A binder for this site on competence protein J (ComJ) from Paenisporosarcina had to solve a mixed chemical problem. The site presented a strand edge with backbone groups available for hydrogen bonding, beside a hydrophobic surface bordered by a helix and by charged side chains.

Target sequence: MGNFYIKYDTTLQSNETYWFPLMTELLPVFTEVEVHCREDEKEAIYKIKPYAHTIRFESGFVIFTMPLNYRLKDLLLYEVSEGNRVIPWFRLVFKRNGSHICTVKQHGTELFFYQISIEDAKEIESFFPENTTIEYME

Starting minibinder, 63 residues: MKKMTLEEAPEKFKEKVKEFNDVIPEDMKIIVVVDEEDYVLIVEGSKNGDDVSYTNIKIPKNN

Folding the sequences together gives this model.
Amino acid sequence: MGNFYIKYDTTLQSNETYWFPLMTELLPVFTEVEVHCREDEKEAIYKIKPYAHTIRFESGFVIFTMPLNYRLKDLLLYEVSEGNRVIPWFRLVFKRNGSHICTVKQHGTELFFYQISIEDAKEIESFFPENTTIEYME
Amino acid sequence: MKKMTLEEAPEKFKEKVKEFNDVIPEDMKIIVVVDEEDYVLIVEGSKNGDDVSYTNIKIPKNN
């Protein structure tokens, strides 16, 4: 078991990112998500606000918390394309039954997986280009 | 915890509710985290302001 970090370089991809294939495998595992938006990112806020159960304001972020129902999972898989960013939100915190599993940061250029097996880390790594920066910390 | 009306709520809570009024439904739980000199203030309430509560939590500056 160890913490697993990925730094994704968006310049290495021309058409498709890791997002759709990775999240197709991972979203069924998660039960809820926190969505962190910068306060001035209005379109990102409007896109997620219909799904929110709570709102938190902290350190310049608007943070929405909600369960991952099938409609939200569809949004996260099919409606995330926004210019040159992997995702429109600054940060996503994915949880399973209250436990933090995965944090996607910096609009999808950094990923953290908390306390995963090396076998799972290798499977996740396979969704990324060969030159991707990756660390596994036991 | 103290309960109060929206009119009596800490000014920073009211500022956020006013600024983000168009993204907050009336019955949604709202949390505003205010970083004070010696502690973090957590203000919890709703847009209607019938019940607003807050707590004082001291957090070290070096997290």

All structures and outcomes here were computed, and although plausible, none was checked by experiment.

In the starting design, the binder's first strand paired with target Ile55 and Phe57, while its first helix lay against target Glu39, Ile45, Tyr46, Lys49, Phe57 and Val62. Each mutant carried one binder edit and was compared with the baseline, the best design up to that point.

## Mutant 1: Ile31His

Ile31His, in the first strand, was predicted to be very harmful. Ile31 had formed backbone hydrogen bonds with target Ile55 and Phe57 and rested against Arg56. The mutant could not be placed reliably on the target. Histidine retains the backbone groups, so the cause may have been its greater polarity or lower strand propensity.

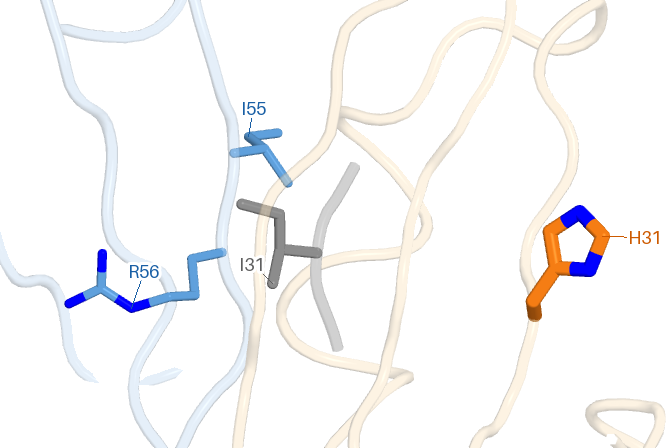
Ile31His overlaid on the earlier pose, with the old side chain gray, the new one orange, and target Ile55 and Arg56 blue. Only one of the repeated predictions is pictured each time, with dashes for its possible hydrogen bonds; the text counts only contacts that most of the models share.

## Mutant 2: Phe20Leu

Phe20Leu, in the first helix, was strongly disfavored by the calculation. The ring had contacted target Glu39, Phe57 and Val62, whereas leucine gave no dependable binding geometry. Hydrophobicity alone was apparently insufficient without the reach and flat face of the ring.

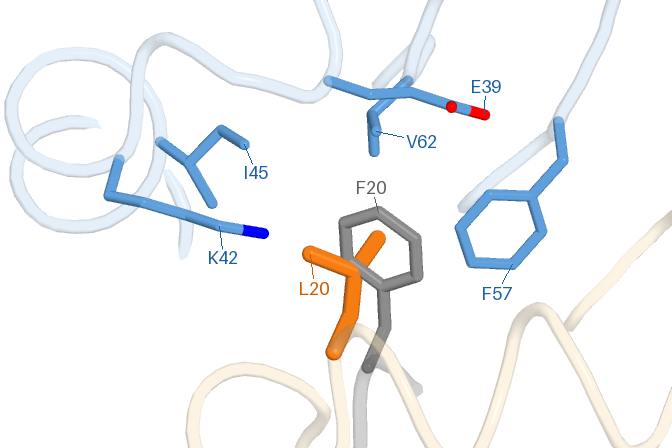
Phe20Leu with target Glu39, Lys42, Ile45, Phe57 and Val62.

## Mutant 3: Val32Ile

With Val32Ile in the first strand, predicted binding was weaker. Both side chains touched target Phe57, so the contacts did not explain the loss. The added methyl group may have sat awkwardly on a side chain that branches next to the backbone.

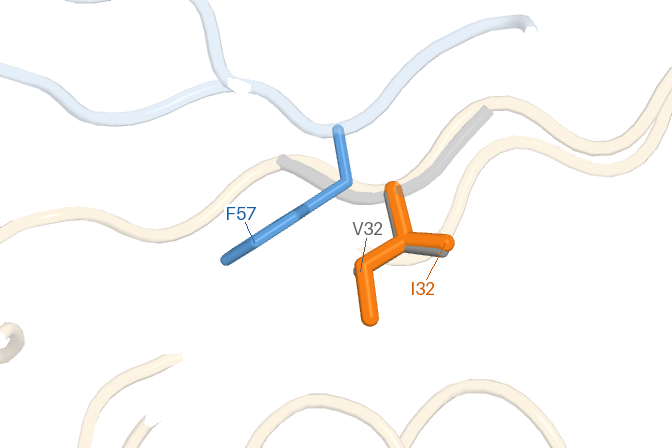
Val32Ile beside target Phe57.

## Mutant 4: Glu26Asp

Glu26Asp, in the loop between the first helix and strand, gave a predicted gain and became the baseline. Neither residue held a lasting contact with the target. Elsewhere, binder Ile31 gained contact with target Thr54, and binder Val23 lost contact with target Tyr46. Shortening the side chain while keeping its charge may have adjusted the loop.

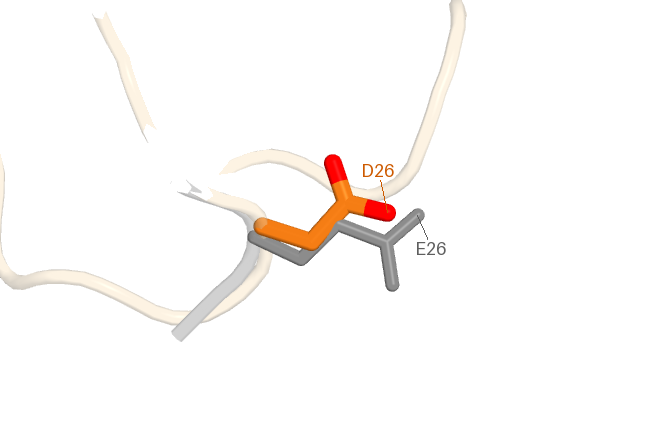
Glu26Asp, with no target residue near enough to show.

## Mutant 5: Asn56Ala

Asn56Ala, in the binder's third strand, was predicted to be helpful and was carried forward. Neither side chain engaged the target steadily, and no contact change accounted for the gain. Replacing the polar amide with a methyl group may have suited the binder's own fold.

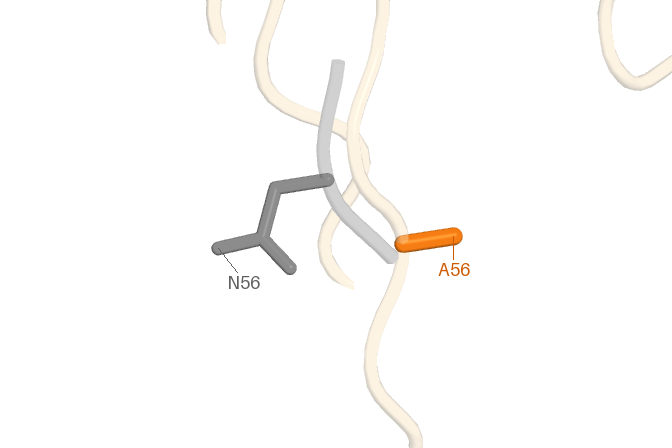
Asn56Ala, with no target residue within drawing range.

## Mutant 6: Phe20Val

Phe20Val produced a large predicted loss. Valine still reached target Phe57, but not Glu39 or Val62. Along the same helix, binder Asp22 lost its hydrogen bonds to target Tyr46 and Lys49, and binder Val23 lost contact with target Ile45. Together with Phe20Leu, this suggested that the aromatic ring helped seat the helix as a whole.

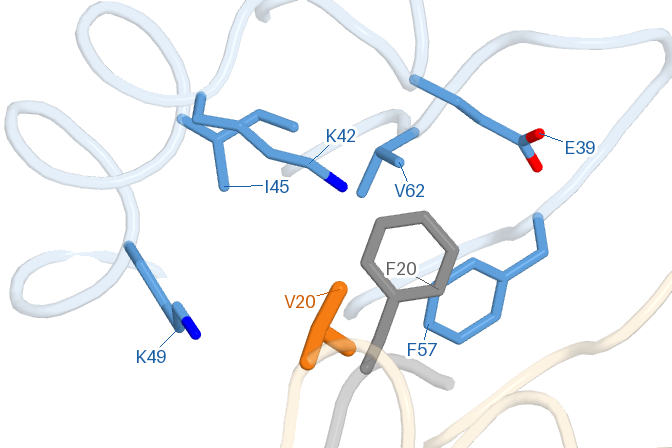
Phe20Val with target Glu39, Lys42, Ile45, Lys49, Phe57 and Val62.

## Mutant 7: Val32Leu

Val32Leu was predicted to stabilize the complex and joined the baseline. Like valine, leucine lay against target Phe57. The only new interaction brought binder Asp35 near target Glu58, a pairing of like charges that was unlikely to help. Because isoleucine is the same size and had been disfavored, shape probably mattered: leucine branches farther from the backbone and may have fitted the ring better.

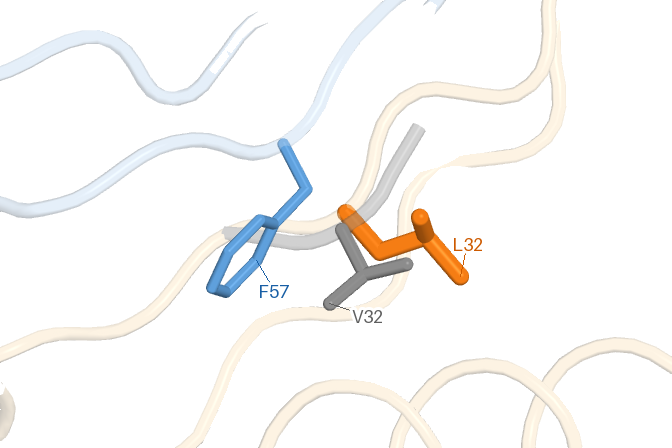
Val32Leu beside target Phe57.

## Mutant 8: Lys16Ile

Lys16Ile, in the first helix, was predicted to destabilize the complex. Isoleucine preserved the contact with target Phe57 but gave up the salt bridge to target Glu39, and binder Ile31 lost contact with target Thr54. Binder Glu19 no longer lay near the like charge of Glu39, but any relief apparently did not compensate. Lysine probably suited this position by offering both a hydrocarbon stem and a positive tip.

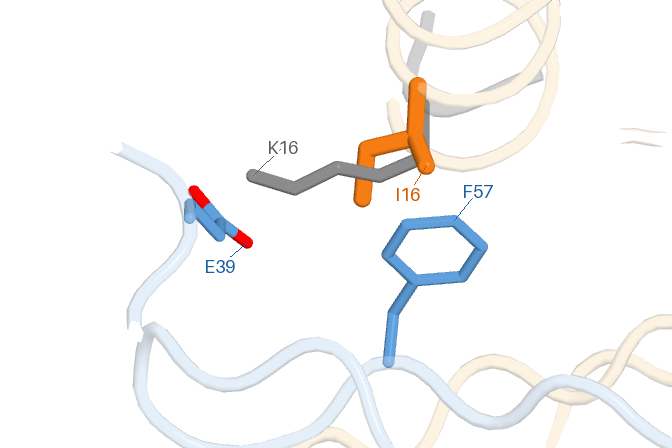
Lys16Ile with target Glu39 and Phe57.

## Mutant 9: Ile24Tyr

Ile24Tyr, in the loop after the first helix, made predicted binding much weaker. Isoleucine had spanned target Ile55 and Phe57, while tyrosine touched only Ile55. Its long, rigid side chain probably could not settle into the space that isoleucine had filled.

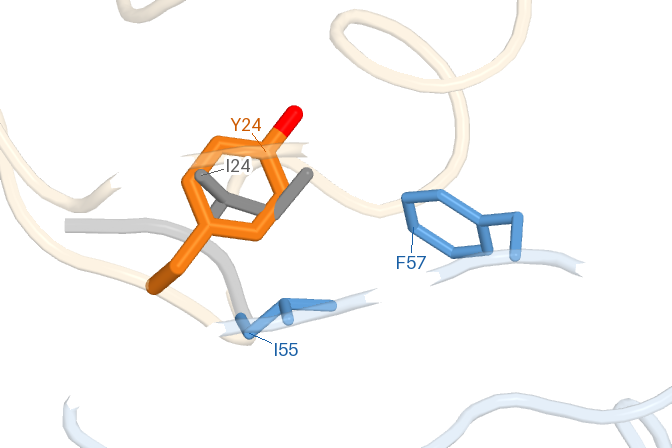
Ile24Tyr with target Ile55 and Phe57.

## Mutant 10: Lys3Glu

Lys3Glu, near the binder's amino terminus, was predicted to be harmless but offered no gain and was not kept. Neither residue made a persistent target contact, which probably explained why reversing the charge mattered little. Binder Asp22 lost the packing against target Tyr46 that it showed in the baseline, at no evident cost.

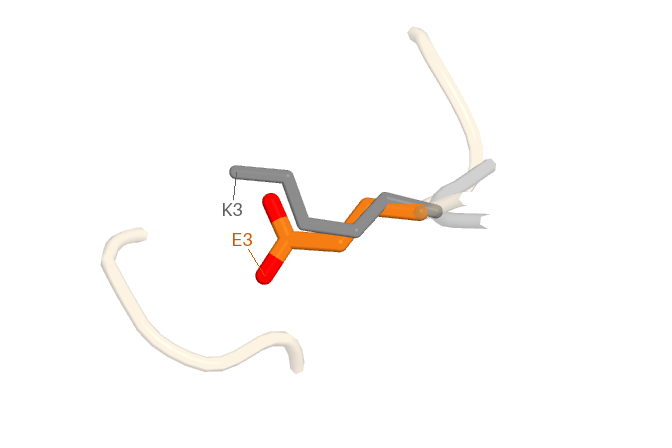
Lys3Glu, with no target residue close enough to appear.

## Mutant 11: Val23Leu

Val23Leu, at the end of the first helix, was disfavored by the calculation. Valine contacted target Ile45, Tyr46 and Lys49 in this baseline, and leucine did the same. Binder Asp22 stopped packing against Tyr46, although that had been tolerated in Lys3Glu. The contacts therefore left the result unexplained, but the larger side chain may have crowded the target helix.

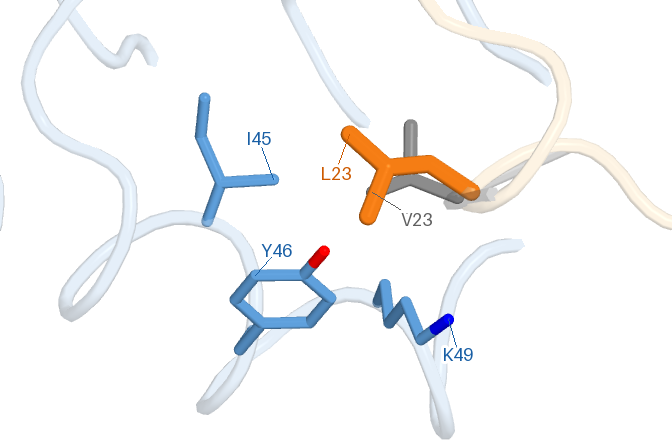
Val23Leu against target Ile45, Tyr46 and Lys49.

## Mutant 12: Ile30Gly

Ile30Gly, in the first strand, was predicted to destabilize the complex severely. Isoleucine had leaned on target Phe57, and with glycine the binder's placement became uncertain. Removing the side chain probably left a hydrophobic gap and loosened the strand that paired with the target.

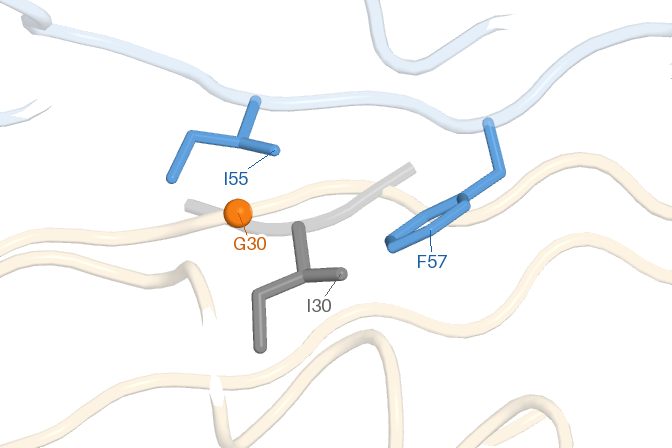
Ile30Gly with target Ile55 and Phe57.

## Mutant 13: Lys2Glu

Lys2Glu left predicted binding essentially unchanged, and the baseline was retained. This position in the binder's amino-terminal loop had no stable contact with the target before or after the edit. As at the neighboring position, the sign of the charge seemed unimportant.

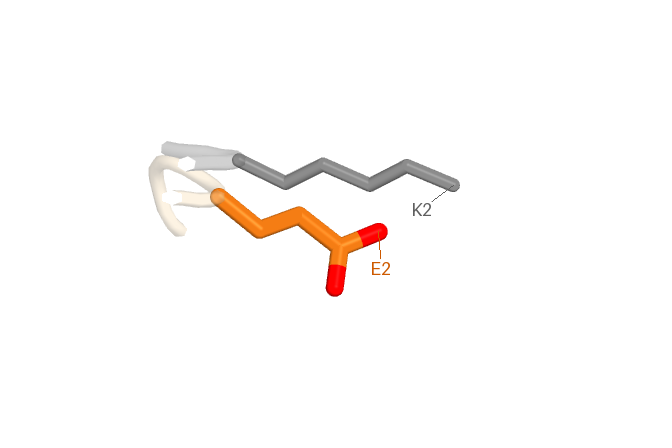
Lys2Glu, with no target residue near enough to draw.

## Mutant 14: Ile30Leu

Ile30Leu was neutral in the calculation and was not adopted. The side chain exchanged its contact with target Phe57 for one with Ile55. Binder Val23 gained target Phe64, while binder Asp22 and Val23 stopped packing against target Tyr46 and binder Ile24 lost target Ile55. An aliphatic residue of the same size apparently allowed a different but comparable arrangement.

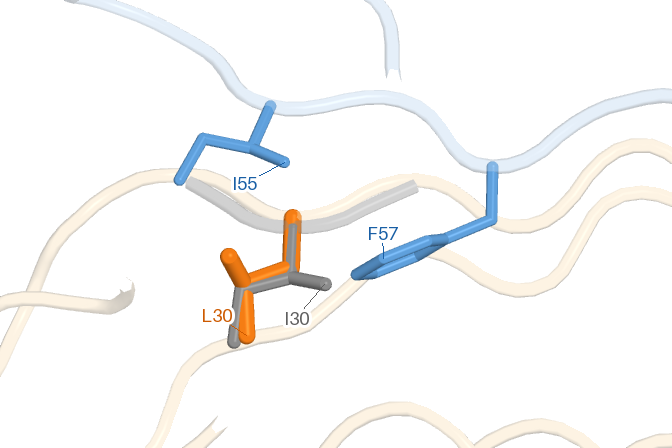
Ile30Leu with target Ile55 and Phe57.

## Mutant 15: Val23Asp

Val23Asp brought neither a predicted gain nor a loss, so the baseline stood. Aspartate stayed against target Ile45 and Lys49 and formed a salt bridge with the latter. It no longer touched target Tyr46, and binder Asp22 lost both its hydrogen bond and its packing with that residue. The new charge pair may have offset these losses.

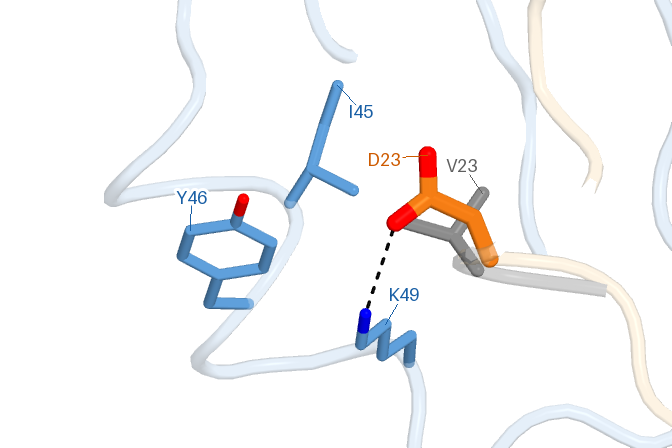
Val23Asp with target Ile45, Tyr46 and Lys49.

## Mutant 16: Ile30Tyr

Ile30Tyr was predicted to be highly harmful. Tyrosine touched target Ile55 as well as Phe57, but binder Val23, Ile24 and Met28 lost contact with target Tyr46, Ile55 and Thr54, respectively. The Val23 and Ile24 losses had been tolerated in Ile30Leu, so the likelier cause was the ring's bulk or polar hydroxyl, which may also have disturbed Met28.

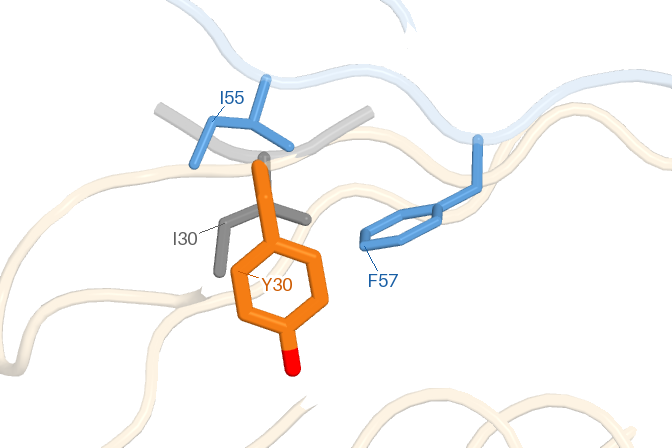
Ile30Tyr with target Ile55 and Phe57.

## The final design and the site's preferences

The best design combined Glu26Asp, Val32Leu and Asn56Ala. The calculation favored it strongly over the start and modelled its interface with confidence.

Final sequence: MKKMTLEEAPEKFKEKVKEFNDVIPDDMKIILVVDEEDYVLIVEGSKNGDDVSYTAIKIPKNN

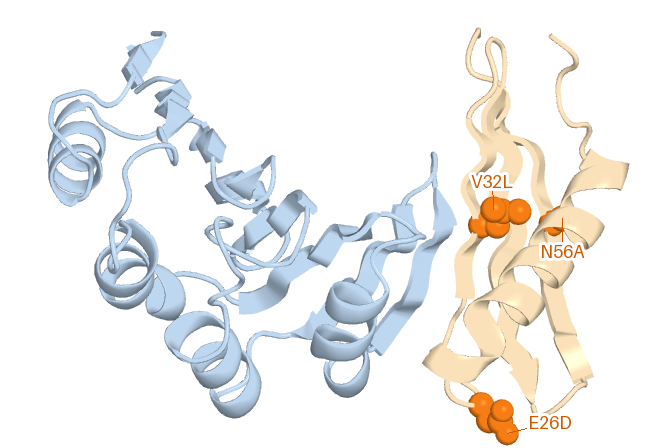
The final complex, with the target pale blue, the binder pale orange, and the Glu26Asp, Val32Leu and Asn56Ala side chains as orange spheres.

The predictions favored a binder that paired its backbone with the target strand through Lys29, Ile31 and Val33 and surrounded target Phe57 with closely fitted hydrophobic side chains. On the binder, this meant phenylalanine at position 20, isoleucine at 24 and 31, isoleucine or leucine at 30, and leucine at 32. At the rim, they favored lysine at 16 opposite target Glu39 and a compact residue at 23, either valine or an aspartate paired with target Lys49. Asp26 and Ala56 were preferred without any steady target contact.

The largest predicted penalties, and thus the main edits to avoid, came from shrinking binder Phe20 to an aliphatic residue, placing tyrosine at 24 or 30, or introducing glycine at 30 or histidine at 31. Isoleucine at 16 or 32 and leucine at 23 carried smaller but clear predicted costs.